Student: How does a binder grip a site that combines a strand's polar backbone with a helix bearing both greasy and charged side chains? The target is a YgjP-like metallopeptidase domain-containing protein from Paenibacillus.

Target sequence: MHVFQFGSVIIPYELTRSSRRKTVSISVNQEGVKVIAPETAEHQVIEEVLYRKGAWIRTQLLNFEEMKQTSLQRRFVSGEKLPYLGRQYRLKIIKKADVDAPMLSFYQGQFLAEIHNDVAECQHRELIWPLYIDWVKHRGLILAKDE

Starting nanobody: QVQLVESGGGSVQAGGSLRLSCAASGNTSDLFYMGWFRQAPGKEREGVAALFTFRDRTYYADSVKGRFTVSLDNAKNTVYLQMNSLKPEDTALYYCAALAILDDDSGYHVDAEYYWGQGTQVTVSA

Structure prediction before any mutation:
Amino acid sequence: MHVFQFGSVIIPYELTRSSRRKTVSISVNQEGVKVIAPETAEHQVIEEVLYRKGAWIRTQLLNFEEMKQTSLQRRFVSGEKLPYLGRQYRLKIIKKADVDAPMLSFYQGQFLAEIHNDVAECQHRELIWPLYIDWVKHRGLILAKDE
Amino acid sequence: QVQLVESGGGSVQAGGSLRLSCAASGNTSDLFYMGWFRQAPGKEREGVAALFTFRDRTYYADSVKGRFTVSLDNAKNTVYLQMNSLKPEDTALYYCAALAILDDDSGYHVDAEYYWGQGTQVTVSA
């Protein structure tokens, strides 16, 4: 476990070193802050990168906390809205007989969840919440490629 | 892009001094780190000294504290390494390195990219 101080706040992070990396990379998700660094990156360099981006890191941590609180307050039924990048988008549940695994997509401004007919409403959070979080993380990586 | 050119290497007897220079050119406005690494034969590259330009902080490896001093000339975008009381153990190929932040459009990911010079040889004879 590692920590860095930013102002009055102490922020924990995970550090992974890789011989394949040429960059120091910082990612923020629902599990916290993760850093991937080259084997040659000195620890003080990593801390300074974190410090320079400390305000950004705090903002992203707050965004993920908001998403978590949204999940706790939701039933994951059609018509509910899920946040993404400061906006709210409608969730539509599509129940099918021939669904092998639950699936979440985003199309025309809506989240579409395809789940099996036998899934009870009380199981929606367990199935859809992980897919929503994974979608948000994956979409962020796509946008970071500056397309 | 950033190019780094080292100079000032050479041979010196133990107890002597050398001053290394590293001039940065290209798009240098995003640099927040400039530092020195060295690699001795048969060893891994190691950090020696570093300067963080945005908050005037310096770092030194324990093996060089009190003997080496890193400094920056902002007008010339040049970092210096003053090496005093040199020992044979300081013999190595010395590299300049710089680090720039690549901003993240998604809001969840950010990278910092290293730039390296070609290296300059320092040889300290007993």

Tutor: Backbone calls for hydrogen bonds, and side chains for matching shape and charge. All structures and outcomes here are computed, not measured. Numbering runs sequentially along each chain, and every swap is in the binder.

Student: If the binder carried R55S, I101L and A112K, would binding get stronger?

Tutor: No, it is predicted to weaken. This candidate cannot be placed reliably, so no single swap takes the blame. Originally, Arg55 forms a salt bridge with target Glu48, Ile101 meets target Arg52, and Ala112 lies against target Val49, where lysine may be too bulky.

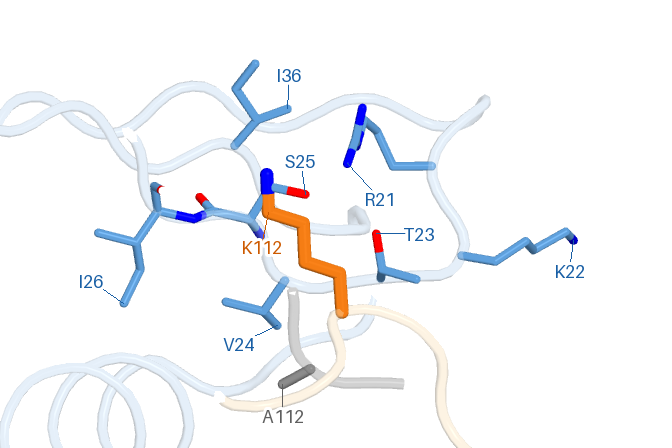
A112K laid onto the earlier pose near target Val24 and Ile26, with the old side chain gray, the new one orange and target residues blue. In every panel, a dashed line is a polar contact in that particular model; a bond that most other predictions lack is treated as absent in the text.

Student: Does Y108N make this a better binder?

Tutor: No, it is predicted to be no different. In CDR3, Tyr108 touches target Phe64 and bonds backbone to backbone with target Val28. Asparagine only grazes that strand, so those contacts seem dispensable here.

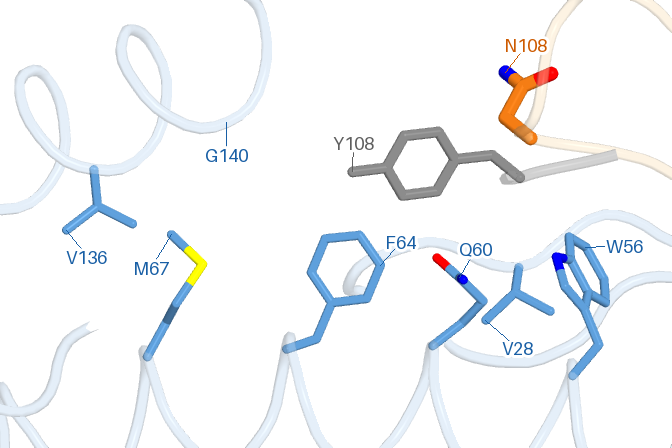
Y108N near target Val28, Trp56 and Phe64.

Student: Does I101W bring stronger binding than the running best?

Tutor: Yes, far stronger in the prediction, and it is kept. Isoleucine at this CDR3 position reaches only target Arg52, while tryptophan spans target Val49, Arg52 and Lys53. Its broad ring probably buries their hydrocarbon portions, outweighing binder Ala112's lost contact with that valine.

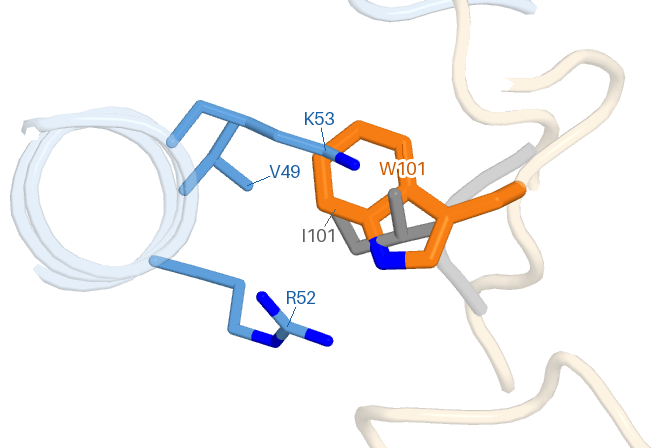
I101W beside target Val49, Arg52 and Lys53.

Student: With F32L, F54P and D105H, would binding strengthen?

Tutor: No, predicted binding stays about level. Leu32 keeps target Val49 and adds a backbone hydrogen bond to target Arg52. Pro54 largely gives up target Tyr51 and Arg52, and His105 loses aspartate's salt bridge to target Lys53. Gains and losses may cancel.

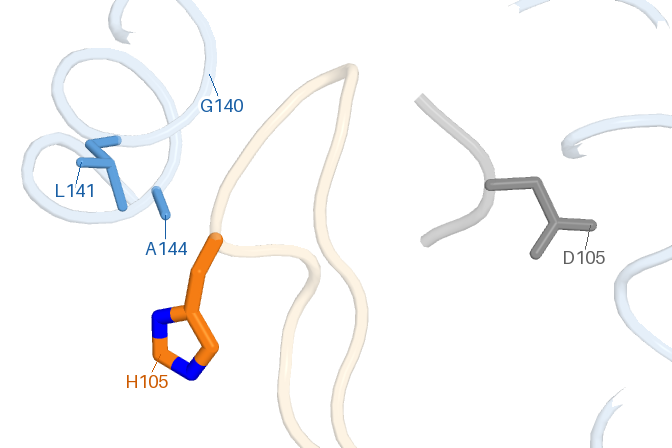
D105H near target Gly140, Leu141 and Ala144, with the old binder laid onto the new pose.

Student: Does Y108N improve the binder now that it carries Trp101?

Tutor: No, the prediction is again about the same. The ring's contacts with target Gln60, Phe64, Val136 and Lys137 go, while the backbone bond to target Val28 stays. The ring apparently adds little.

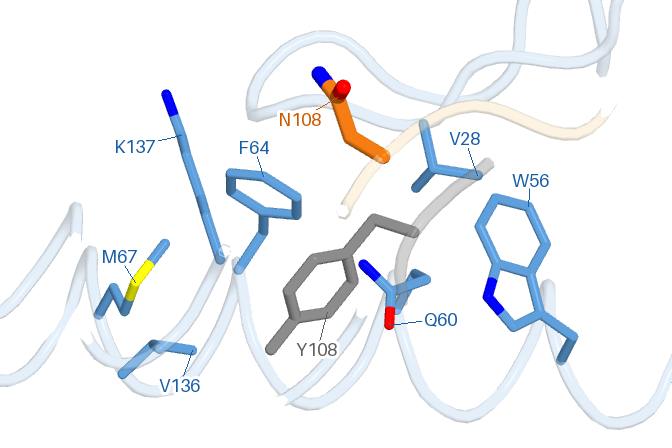
Y108N amid target Val28, Gln60, Phe64 and Val136.

Student: Does Y114L bind more strongly than the running best?

Tutor: No, modelled binding weakens sharply. Leucine preserves this CDR3 position's backbone bond to target Lys22 but loses tyrosine's seat against target Pro38 and Ala41, which suggests that the seat matters.

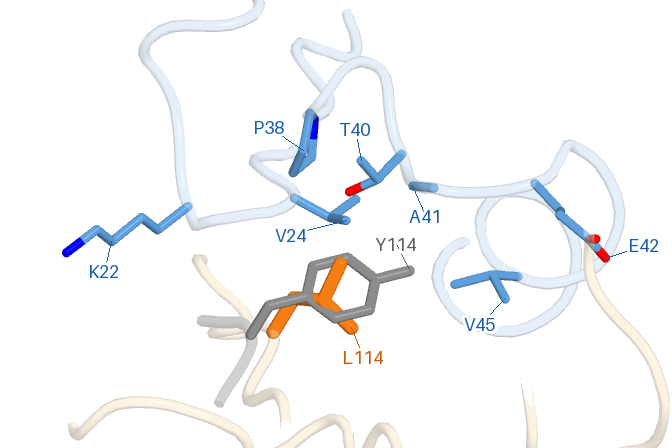
Y114L near target Lys22, Pro38 and Ala41.

Student: If the binder carried S106G, would it hold more tightly?

Tutor: No, it is expected to hold about equally. Ser106 in CDR3 only brushes target Ala144 and glycine makes no lasting contact, so little seems at stake.

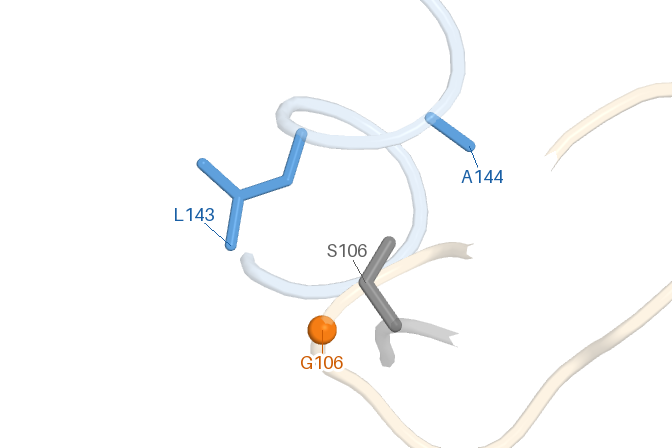
S106G beside target Leu143 and Ala144.

Student: Does Y59A make a better binder?

Tutor: No, a worse one by prediction. Tyr59 in CDR2 lies along target Gln44 and Glu48 and hydrogen-bonds to the latter. Alanine hardly reaches the glutamine and seems too short for either job.

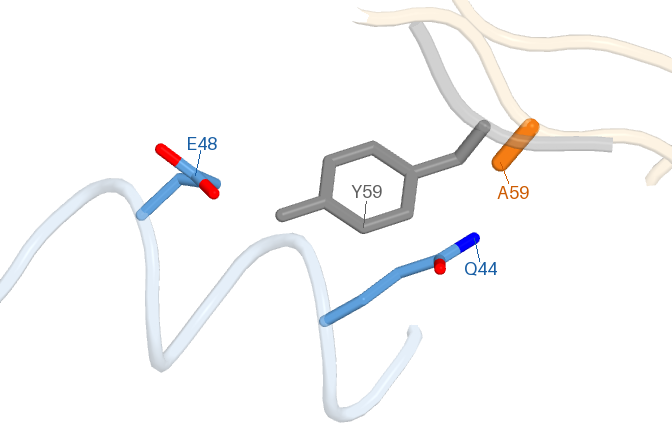
Y59A beside target Gln44 and Glu48.

Student: Does Y114W outdo the running best?

Tutor: No, computed binding is far weaker. Tryptophan retains the contacts with target Lys22, Pro38 and Ala41 and adds target Val45, so contacts don't explain the drop. With leucine also faring badly, tyrosine's particular shape or hydroxyl may matter.

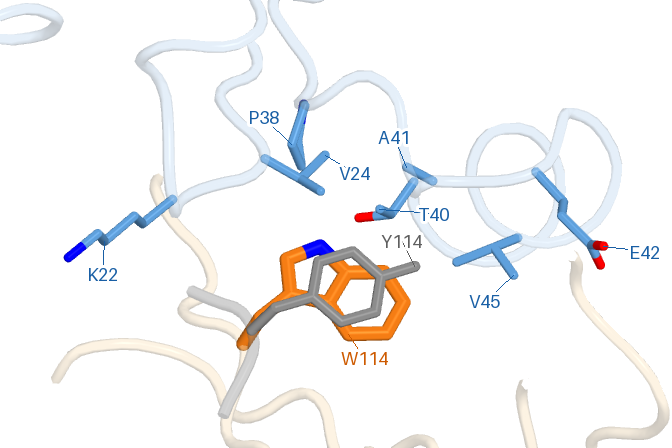
Y114W near target Pro38, Ala41 and Val45.

Student: Would F52D, F54W and Y114A together strengthen binding?

Tutor: No, it is predicted to weaken greatly, with no dependable pose. Aspartate replaces a ring touching target Val45 and Glu48, and might repel the latter. Tryptophan enlarges the ring beside target Tyr51 and Arg52, and alanine removes the one against target Pro38. Their effects cannot be separated.

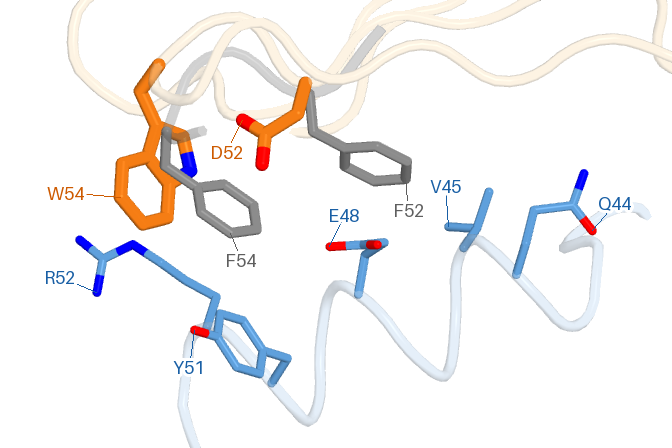
F54W and F52D laid onto the earlier pose near target Val45, Glu48, Tyr51 and Arg52.

Student: Does D111A make this binder better?

Tutor: Yes, the prediction improves, and the swap carries forward. This CDR3 position trades a hydrogen bond to target Ser25 for simple packing against it, perhaps sparing the cost of stripping water from a charge. Binder Tyr114 also gains contact with target Val24.

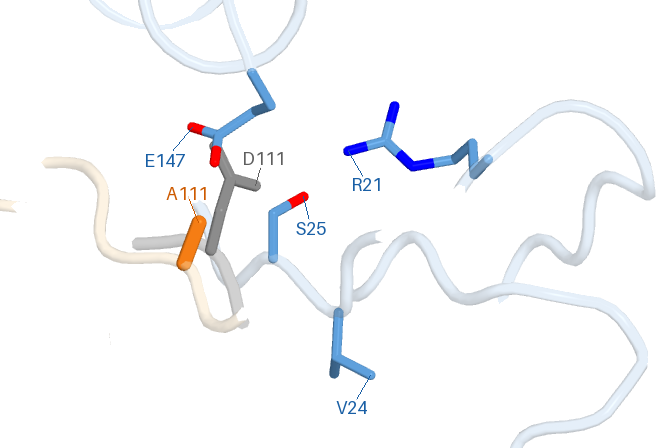
D111A near target Arg21, Val24 and Ser25.

Student: Does H109K bring stronger binding than the running best?

Tutor: No, the two match in the prediction. Histidine in CDR3 rests against target Ser25 and Ala144, whereas lysine approaches the similarly charged target Arg21. The contacts don't explain why that is tolerated.

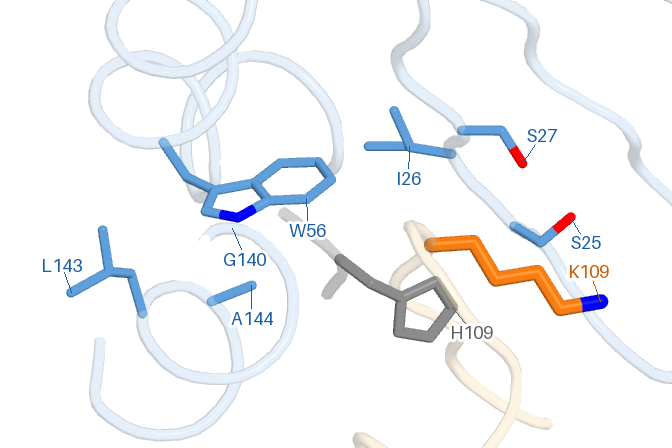
H109K near target Ser25, Ser27 and Ala144.

Student: If the binder carried E113R, would binding get stronger?

Tutor: Yes, it is predicted to, and this becomes the running best. Contact with target Thr23 persists, but a salt bridge to target Lys22 gives way to neighbouring positive charges, which hardly explains a gain. A new hydrogen bond from binder His109 to the backbone of target Leu143 may contribute.

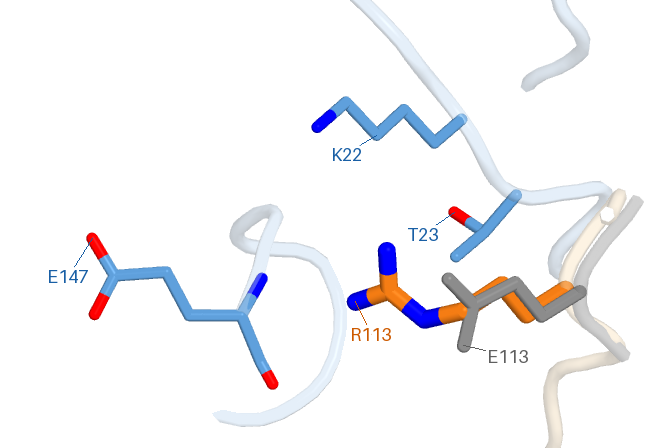
E113R near target Lys22, Thr23 and Glu147.

Student: Does R57K make a better binder?

Tutor: No, it is modelled as about equal. Both CDR2 side chains are positive and only skim target Glu48, which may be why the exchange matters little.

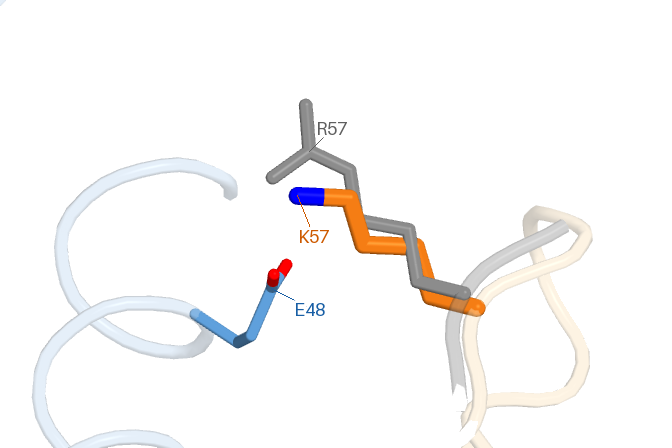
R57K beside target Glu48.

Student: Do D104S, G107P and Y108N beat the running best?

Tutor: Yes, stronger binding is predicted, and all are kept. Position 104 goes from fleeting contact to nothing steady. Where glycine was loosely engaged, Pro107 nestles against target Leu85 and makes a backbone hydrogen bond to target Trp56. Asn108 sheds the ring's contacts but adds a bond to target Val28's backbone. Proline may stiffen the loop, though this candidate isolates no swap.

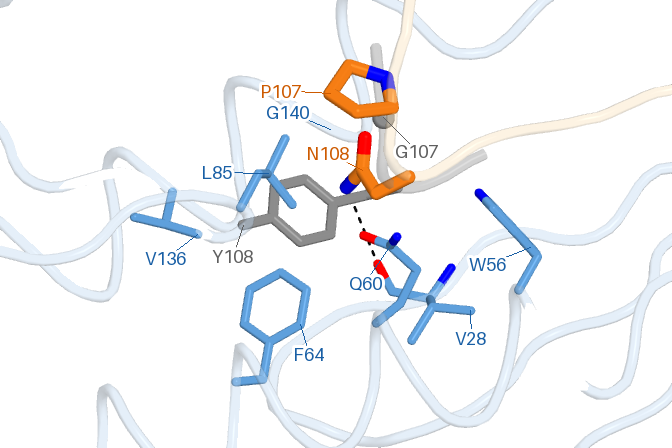
Y108N and G107P near target Val28, Trp56 and Leu85.

Student: Would F52Y tighten binding?

Tutor: No, it is expected to loosen it. Tyrosine hydrogen-bonds to target Gln44 but loses phenylalanine's contact with target Val45, and binder Tyr59 lets go of target Glu48. The hydroxyl probably disturbs a snug fit.

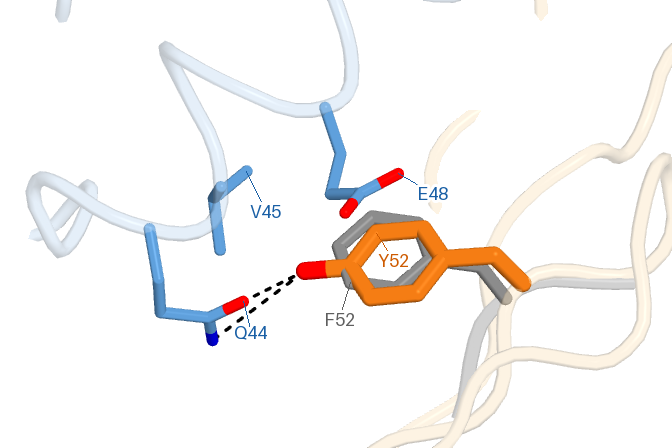
F52Y beside target Gln44, Val45 and Glu48.

Student: Does Y33L make this a better binder?

Tutor: No, it is predicted to be worse. Both CDR1 side chains touch target Val45, so the contacts leave this unexplained.

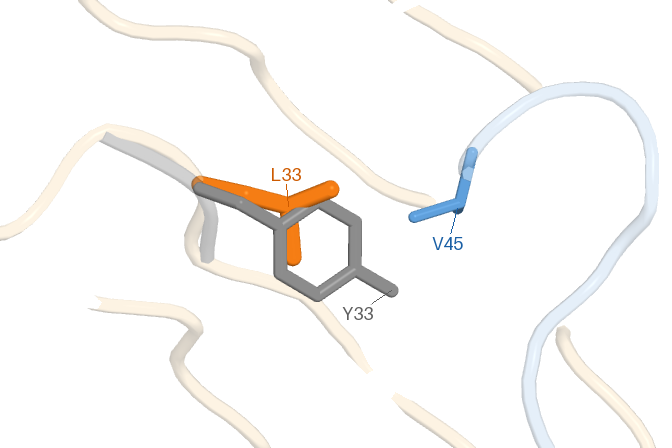
Y33L beside target Val45.

Student: Which design comes out best overall?

Tutor: The one carrying I101W, D104S, G107P, Y108N, D111A and E113R. It has a confidently modelled interface and is predicted to bind far better than the start.

Final sequence: QVQLVESGGGSVQAGGSLRLSCAASGNTSDLFYMGWFRQAPGKEREGVAALFTFRDRTYYADSVKGRFTVSLDNAKNTVYLQMNSLKPEDTALYYCAALAWLDSDSPNHVAARYYWGQGTQVTVSA

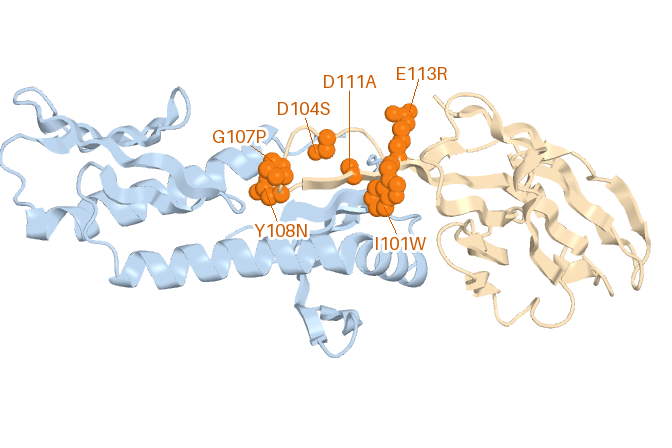
The final complex, with the target pale blue, the binder pale orange and side chains that differ from the start as orange spheres.

Student: So what does this target want from a binder?

Tutor: The predictions favor a CDR3 that pairs with the target's strand, with the backbones of binder positions 108, 110, 112 and 114 bonding to target Val28, Ile26, Val24 and Lys22. Along that loop they prefer alanine to aspartate at 111, arginine to glutamate at 113, and Ser104, Pro107 and Asn108 as a set.

They also favor aromatic rings around the helix: binder Trp101 across target Val49, Arg52 and Lys53, binder Tyr33 and Phe52 on target Val45, binder Tyr59 at target Glu48, and binder Tyr114 against nearby target Pro38 and Ala41. They argue against leucine at 33, tyrosine at 52, alanine at 59 and, above all, replacing Tyr114, even with a larger ring.